# Antibody substitutions against a Buchnera Mur ligase domain-containing protein

The target is a Mur ligase domain-containing protein from Buchnera aphidicola: MNTINIKTHNFFKKKSFNNIHFIGIGGSGMNGIALILLQLGYKISGSDILKTEITKKLIKLGAIVYFNHSKKNIKNIDLIVISSSISLNNEEIIEGKKKKFLYY

The starting Fv, with heavy (H:) and light (L:) chains each numbered sequentially: VH: QVQLQQSGPRLVRPSQTLSLTCAISGDSITSISKSWSWIRQSPSRGLEWLGRTLLLDLWVNDYAVSVKSRITVNPDTSRNQFTLQLNSVTPEDTALYYCARAGRLTRDGPFTIIYWGQGTLVTVSS VL: QSALTQPASVSGSPGQSITISCTGTSSNIGGGGDVSWYQQHPDKAPKVLLYENSKRYSGVSSRFSGSKSGNTASLTISGLQAEDQADYHCSSHTAPGIYVFGGGTKLTVL

Predicted complex (target, then binder):
């Protein structure tokens, strides 16, 4: 875990976020963040199309993982995270991070 | 069996630093499934969570807003213990202080404060 | 003042059921913060009864039950016994591991 994950925890703590949903939770960047937040005590849910060893590990540690994409998966969620390692220049994604939920 | 044993002075002068120690047996302070807290209890405020420490890659501390400017919780891995340091105390800090262990994984386990130390009554008075 | 509001005292007779309320805000109970309940006898540390709103901790009698709706959680004790006379505390959190407590409720068994 690195300084970015600690800064994320501090931000969520200030906002009273408890329930975090990840779209594409099994992605390499997403699963690492999800695992850290699980270990800090956050209620983690996510969606992914594929069942993998990573999604099995997340479920074992307490995440709720949906293997579809449905708006029904989004209930009692404080923030939605969409990981995108490829969109660092997208101003709309950066702005989304400021507004309670993120889109990648 | 997990036990939390507290030690430290019971009388502290106003403006000084209150220091308490919690020694852990039956578990490790570096356990990835646990976090380590200080809680106090007084007649006027009831139970009040003060802060926690836990190990990820680095030690993470979380503190209650009411004491954040004055509190430090320090782990000591070599002695398997953690300490409370509360600076600039006033008589309003007089309380029964507990150390405690909580779980930090949410799946089907108790994500709450389970194990409590025996309590240390600390009086802040000149 | 306590972040969560509990009645200062409640009373009941042996065999009755009683309910203790715990009211918070959208920043804790109403915002998805789980509620725990603790029993504290005189001169003892608190002991967990319920966690995650309604789950009983190992060894806790089924006479203790809990619920949560909106900003309010409830602890119900059925079949009241003399040994249930104690202080009862609720807790929630504003973020994981950031606990807030109620002011406590003294239960008297008459």
């Amino acid at each position: 875990m690195n300084t970015i994950n600690i800064k994320t925890h501090n931000f969520f703590k200030k906002k009273s976020f408890n329930n975090i949903h990840f779209i594409g939770i099994g992605g390499s960047g997403m699963n690492g963040i999800a695992l850290i937040l699980l270990q800090l005590g956050y209620k983690i849910s996510g969606s992914d199309i594929l069942k993998t060893e990573i999604t099995k590990k997340l479920i074992k540690l307490g995440a709720i993982v949906y293997f579809n994409h449905s708006k029904k998966n989004i209930k009692n969620i404080d923030l939605i995270v969409i990981s995108s390692s490829i969109s660092l220049n997208n101003e709309e994604i950066i702005e989304g991070k400021k507004k309670k939920f993120l889109y990648y | 069996q997990v036990q939390l044993q507290q030690s430290g002075p019971r009388l502290v002068r106003p403006s000084q630093t209150l220091s308490l120690t919690c020694a852990i047996s039956g578990d490790s302070i570096t356990s990835i499934s646990k976090s380590w807290s200080w809680i106090r209890q007084s007649p006027s405020r009831g139970l009040e969570w003060l802060g926690r420490t836990l190990l990820l890659d680095l030690w993470v501390n979380d503190y209650a807003v009411s004491v954040k400017s004055r509190i430090t919780v320090n782990p000591d891995t070599s002695r398997n213990q953690f300490t409370l340091q509360l600076n600039s105390v006033t008589p309003e800090d007089t309380a029964l202080y507990y150390c405690a262990r909580a779980g930090r994984l949410t799946r089907d386990g108790p994500f709450t404060i389970i194990y409590w130390g025996q309590g240390t009554l600390v009086t802040v008075s000149s | 003042q306590s972040a969560l509001t509990q009645p200062a005292s409640v009373s009941g007779s042996p065999g009755q059921s009683i309910t203790i309320s715990c009211t918070g805000t959208s920043s804790n109970i109403g915002g998805g913060g789980d509620v725990s309940w603790y029993q504290q006898h005189p001169d003892k540390a608190p002991k967990v009864l319920l966690y995650e709103n309604s789950k009983r901790y190992s060894g806790v009698s089924s006479r203790f039950s809990g619920s949560k709706s909106g900003n309010t959680a409830s602890l119900t004790i059925s079949g009241l016994q003399a040994e249930d006379q104690a202080d009862y505390h609720c807790s929630s959190h504003t973020a994981p591991g950031i606990y807030v407590f109620g002011g406590g409720t003294k239960l008297t068994v008459l």

All structures and binding outcomes here are computed predictions, and none is a measurement.

## Around CDR-H2

With H:arginine 52 and H:aspartate 57 both changed to isoleucine, predicted binding is worse. Neither this mutant nor the starting design docks convincingly, so contacts cannot explain why. The start remains the template, the best design so far.

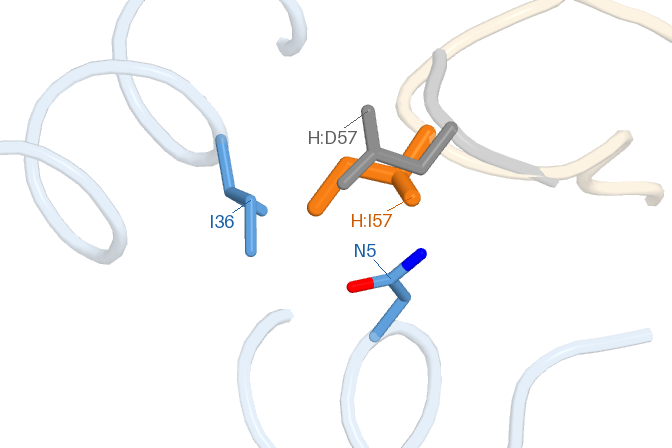
H:aspartate 57 to isoleucine near target Asn5 and Ile36, with the old binder laid onto the new pose (old side chain gray, new orange, target blue). The close-ups each come from a single predicted structure, whose polar contacts are dashed; a bond that most other predictions lack is treated as absent in the text.

Changing H:leucine 58 to phenylalanine and L:alanine 95 to aspartate should weaken binding. Again there is no reliable pose to interpret, and both substitutions are dropped.

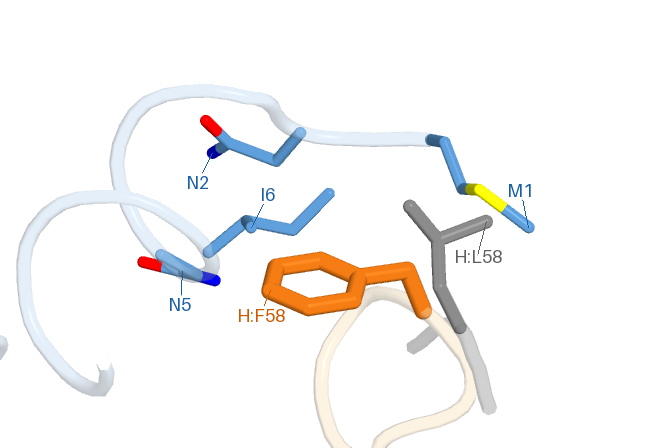
H:leucine 58 to phenylalanine, with target Met1, Asn2, Asn5 and Ile6.

In the H:leucine 56 to valine mutant, the modelled hold on the target is far stronger. The antibody now has a defined pose, with H:Val56 against target helix residues Ile36, Gln39 and Leu40. Valine is still hydrophobic but shorter, so it probably fits where leucine crowds the helix. This becomes the template.

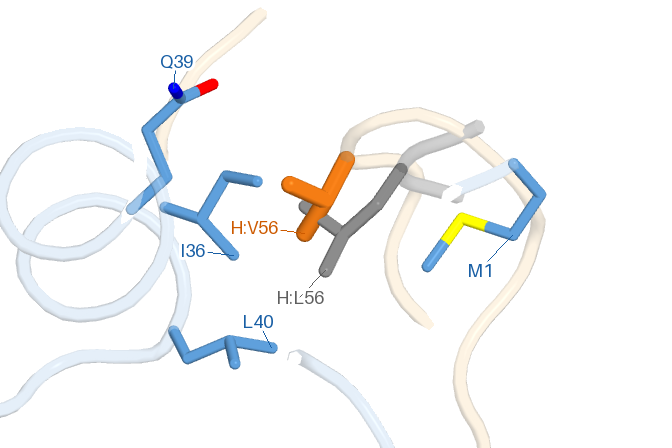
H:leucine 56 to valine, with target Met1, Ile36, Gln39 and Leu40.

## CDR-H3 and the surrounding loops

With H:leucine 58 to valine and H:arginine 104 to lysine, predicted binding is better. Either residue at H:58 contacts target Met1, while H:Lys104 hydrogen-bonds to the target Leu61 backbone, where arginine had no stable partner. H:Arg107 also gains a bond to the target Ile59 backbone, and H:Asp108 meets target Ile64. Neither substitution can be credited alone, and both carry forward.

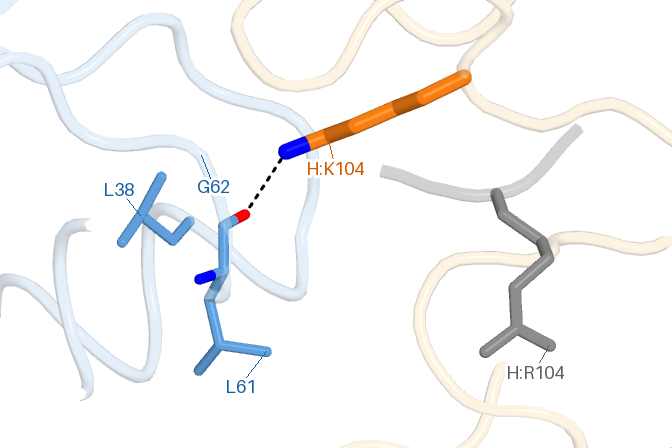
H:arginine 104 to lysine, with target Leu38, Leu61 and Gly62.

Changing H:aspartate 108 to glycine should leave binding about the same. Packing against target Ile64 gives way to a backbone-to-backbone hydrogen bond with target Gly62. H:Lys104 picks up target Gly41 and Tyr42, and H:Arg107 reaches target Ala63. The gains may only offset the loss, and the template stays.

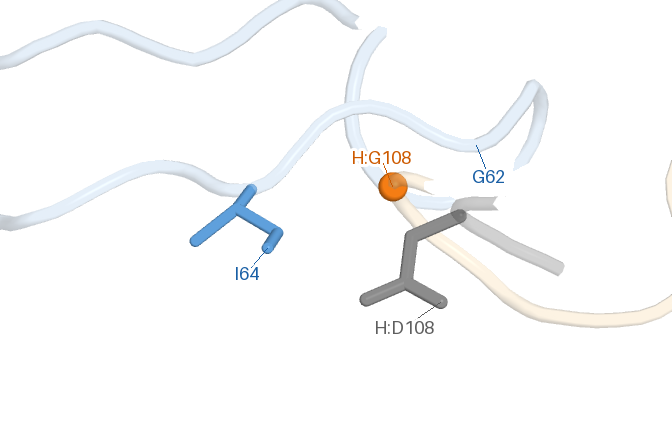
H:aspartate 108 to glycine, with target Gly62 and Ile64.

In the mutant with H:isoleucine 32 to glutamine and L:aspartate 34 to glutamate, the modelled hold is essentially unchanged. Both residues at H:32 only graze the target, and either acid at L:34 forms a salt bridge with target Lys43. H:Asp108 loses target Ile64 at no evident cost. Neither substitution is kept.

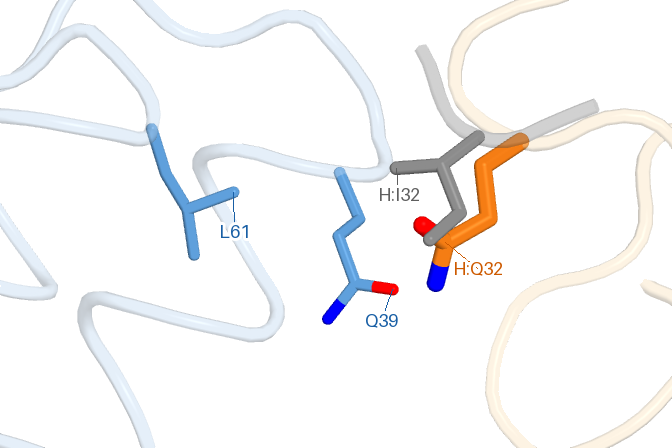
H:isoleucine 32 to glutamine, with target Gln39 and Leu61.

With H:lysine 104 to arginine and H:aspartate 108 to serine, predicted binding improves. In place of lysine's bond to target Leu61, arginine bonds to the backbone of target Leu38 and Tyr42 and rests on Gly41. H:Ser108 retains the packing on target Ile64. Arginine's guanidinium group suits bridging backbone carbonyls, but it had no stable partner earlier, so it probably depends on its neighbours. This pair enters the template.

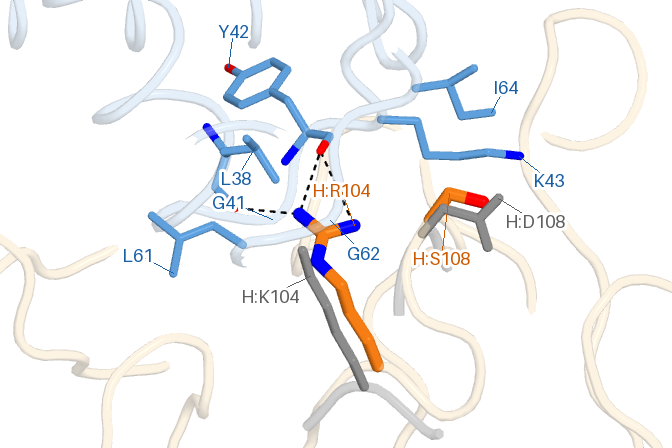
H:lysine 104 to arginine and H:aspartate 108 to serine, with target Leu38, Gly41, Tyr42, Lys43, Leu61, Gly62 and Ile64.

Changing H:serine 108 to asparagine and L:isoleucine 98 to glutamate should weaken binding. These positions lose their packing on target Ile64 and Lys13 respectively, and H:Arg104 loses target Leu38, Gly41 and Tyr42. New contacts elsewhere with target Ile6, Lys13 and Leu38 apparently cannot compensate, so the template stands.

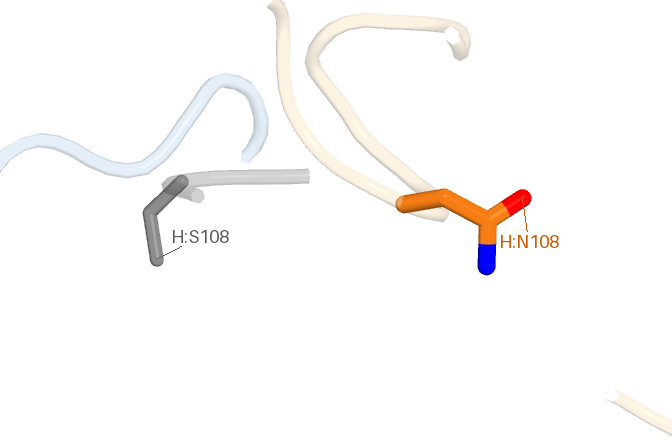
H:serine 108 to asparagine, with the old binder laid onto the new pose and no target residue near enough to draw.

In the mutant with H:arginine 52 to asparagine and H:proline 110 to glutamate, the computed hold is weaker. The shorter H:Asn52 lacks arginine's bond to the target Leu40 backbone. H:Glu110 lies against target Lys43 as proline did, without gaining a salt bridge, and L:His93 loses target Asn18. Lost reach or lost loop rigidity could be responsible, and both substitutions are dropped.

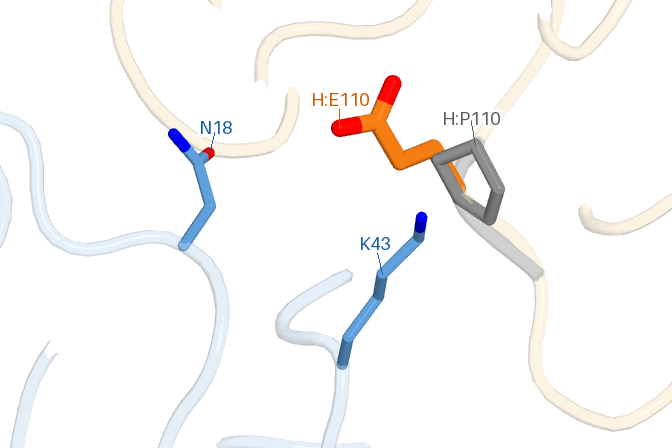
H:proline 110 to glutamate, with target Asn18 and Lys43.

With H:arginine 104 to isoleucine and H:glycine 109 to serine, predicted binding is worse. Isoleucine's side chain cannot donate hydrogen bonds to target Leu38 and Tyr42, and it finds no lasting contact. H:Ser109, like glycine, only skims target Lys43, and now Gly41 too. The missing bonds are a plausible cause, though serine may contribute. The template stays.

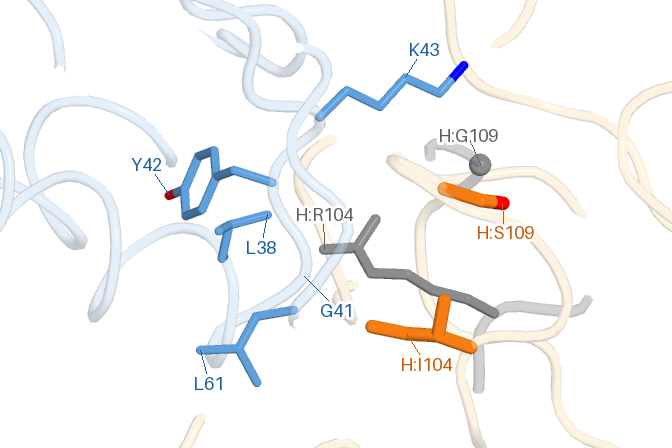
H:arginine 104 to isoleucine and H:glycine 109 to serine, with target Leu38, Gly41, Tyr42, Lys43 and Leu61.

## CDR-H1 and CDR-L3

Changing H:isoleucine 32 to glycine should make little difference to binding. It removes only glancing contacts with target Gln39 and Leu61, which suggests, as glutamine did, that this side chain contributes little. The template keeps isoleucine.

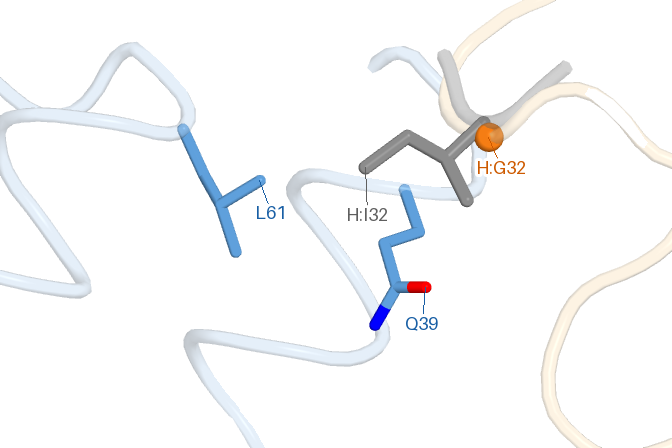
H:isoleucine 32 to glycine, with target Gln39 and Leu61.

In the H:serine 33 to asparagine mutant, the modelled hold is about the same. Serine brushes target Gln39, whereas asparagine bonds to the target Leu61 backbone, and H:Arg107 adds a bond to the target Ala63 backbone. These may merely replace bonds to water. Serine is retained.

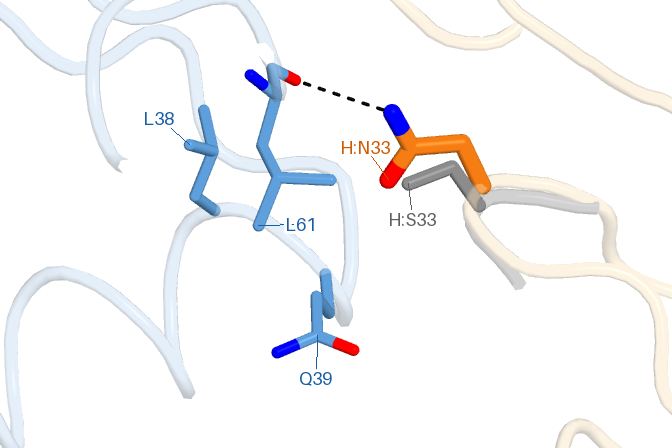
H:serine 33 to asparagine, with target Leu38, Gln39 and Leu61.

With L:histidine 93 to serine, predicted binding is largely unaffected. Histidine packs against and hydrogen-bonds to target Asn18, while serine hardly reaches it, so that interaction seems dispensable. The template is unchanged.

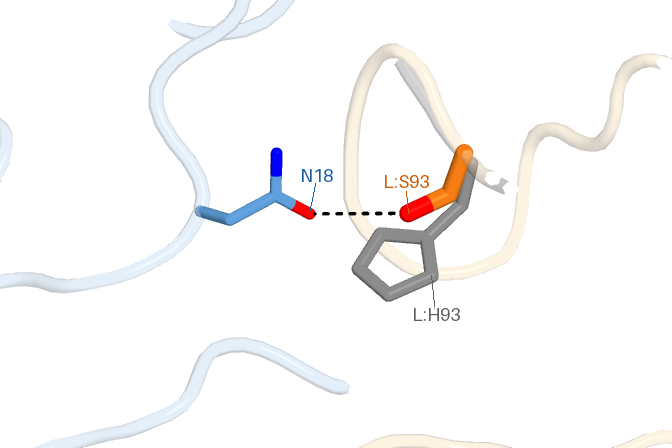
L:histidine 93 to serine, with target Asn18.

## Back to CDR-H3 and CDR-H2

Changing H:glycine 109 to tryptophan should weaken binding. Tryptophan makes fuller contact with target Lys43, but H:Arg104 loses target Gly41 and Tyr42 while gaining a bond to the Leu61 backbone. The bulky ring probably distorts the loop, and glycine stays.

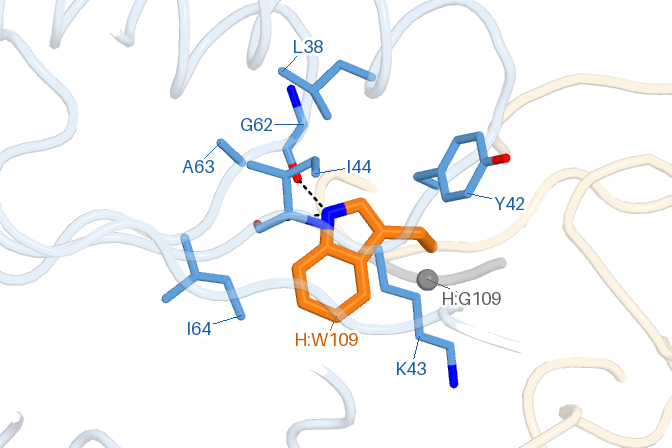
H:glycine 109 to tryptophan, with target Leu38, Tyr42, Lys43, Ile44, Gly62, Ala63 and Ile64.

In the mutant with H:valine 58 and H:serine 108 both changed to glycine, the computed hold is stronger. H:Gly58 gives up most of the contact with target Met1. H:Gly108 trades packing on target Ile64 for a backbone bond to target Gly62. H:Arg107 now covers target Ala63 and Ile64, and H:Arg104 shifts its packing from target Gly41 to Gly62.

Glycine may let CDR-H3 settle closer. However, it was neutral when it replaced H:Asp108 in the H:Lys104 template, so the gain could depend on H:Arg104 or come from H:Gly58. Both glycines carry forward.

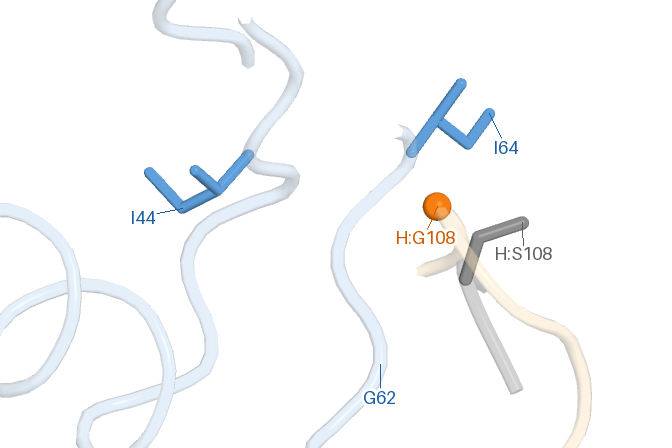
H:serine 108 to glycine, with target Ile44, Gly62 and Ile64.

With H:valine 60 to tyrosine and H:glycine 109 to aspartate, predicted binding is worse. Tyrosine keeps target Leu40 but exchanges Met1 for Ile6 and His9, while H:Asp109 has no stable partner. H:Asp57 moves from target Met1 to Asn2, Asn5 and Ile36, and L:Gly32 and L:His93 lose their hydrogen bonds to target Lys43 and Asn18. The added bulk may shift the whole antibody. Neither substitution is kept.

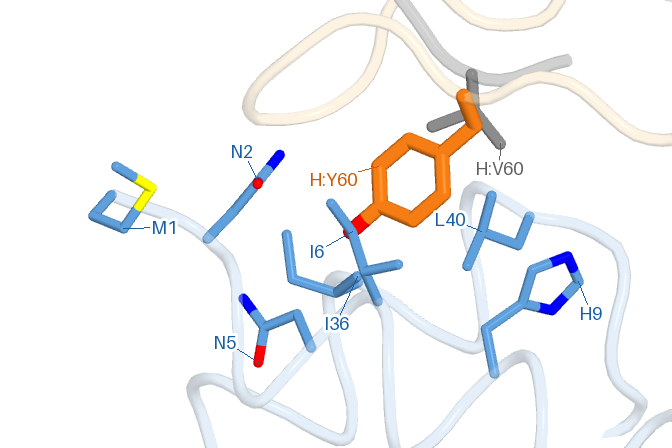
H:valine 60 to tyrosine, with target Met1, Asn2, Asn5, Ile6, His9, Ile36 and Leu40.

## The whole interface

The best design of the series carries H:leucine 56 to valine, H:leucine 58 to glycine and H:aspartate 108 to glycine. It has a confidently modelled interface and is predicted to bind far better than the start.

Its sequence: VH: QVQLQQSGPRLVRPSQTLSLTCAISGDSITSISKSWSWIRQSPSRGLEWLGRTLLVDGWVNDYAVSVKSRITVNPDTSRNQFTLQLNSVTPEDTALYYCARAGRLTRGGPFTIIYWGQGTLVTVSS VL: QSALTQPASVSGSPGQSITISCTGTSSNIGGGGDVSWYQQHPDKAPKVLLYENSKRYSGVSSRFSGSKSGNTASLTISGLQAEDQADYHCSSHTAPGIYVFGGGTKLTVL

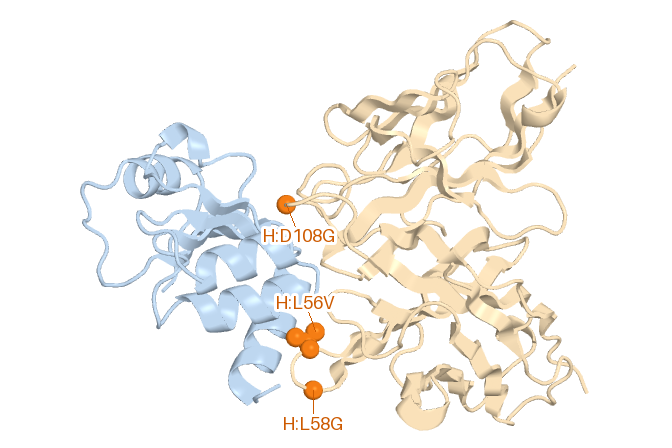
The final complex, with the target pale blue, the binder pale orange and side chains that differ from the start as orange spheres.

The predictions favor compact hydrophobic side chains against the target helix bearing Ile36, Gln39 and Leu40. Valine at H:56 is the clearest case, with H:Leu54, H:Val60 and H:Phe111 also gathered around target Leu40.

They also favor long hydrogen-bond donors facing the target's backbone: H:Arg52 at Leu40, and H:Arg104 at Leu38 and Tyr42, although both were varied only in pairs. Small residues suit H:108 and H:109, beside H:Arg107 lying across target Ile59 and Gly62 to Ile64. In the final model, acids meet the target's lysines, L:Asp34 at Lys43 and H:Asp62 at Lys13.

H:32, H:33 and L:93 tolerate the substitutions tried. The predictions argue against leucine at H:56, bulk at H:109, and combinations that strip the backbone bonds from H:Arg52 or H:Arg104, even when new contacts appear elsewhere.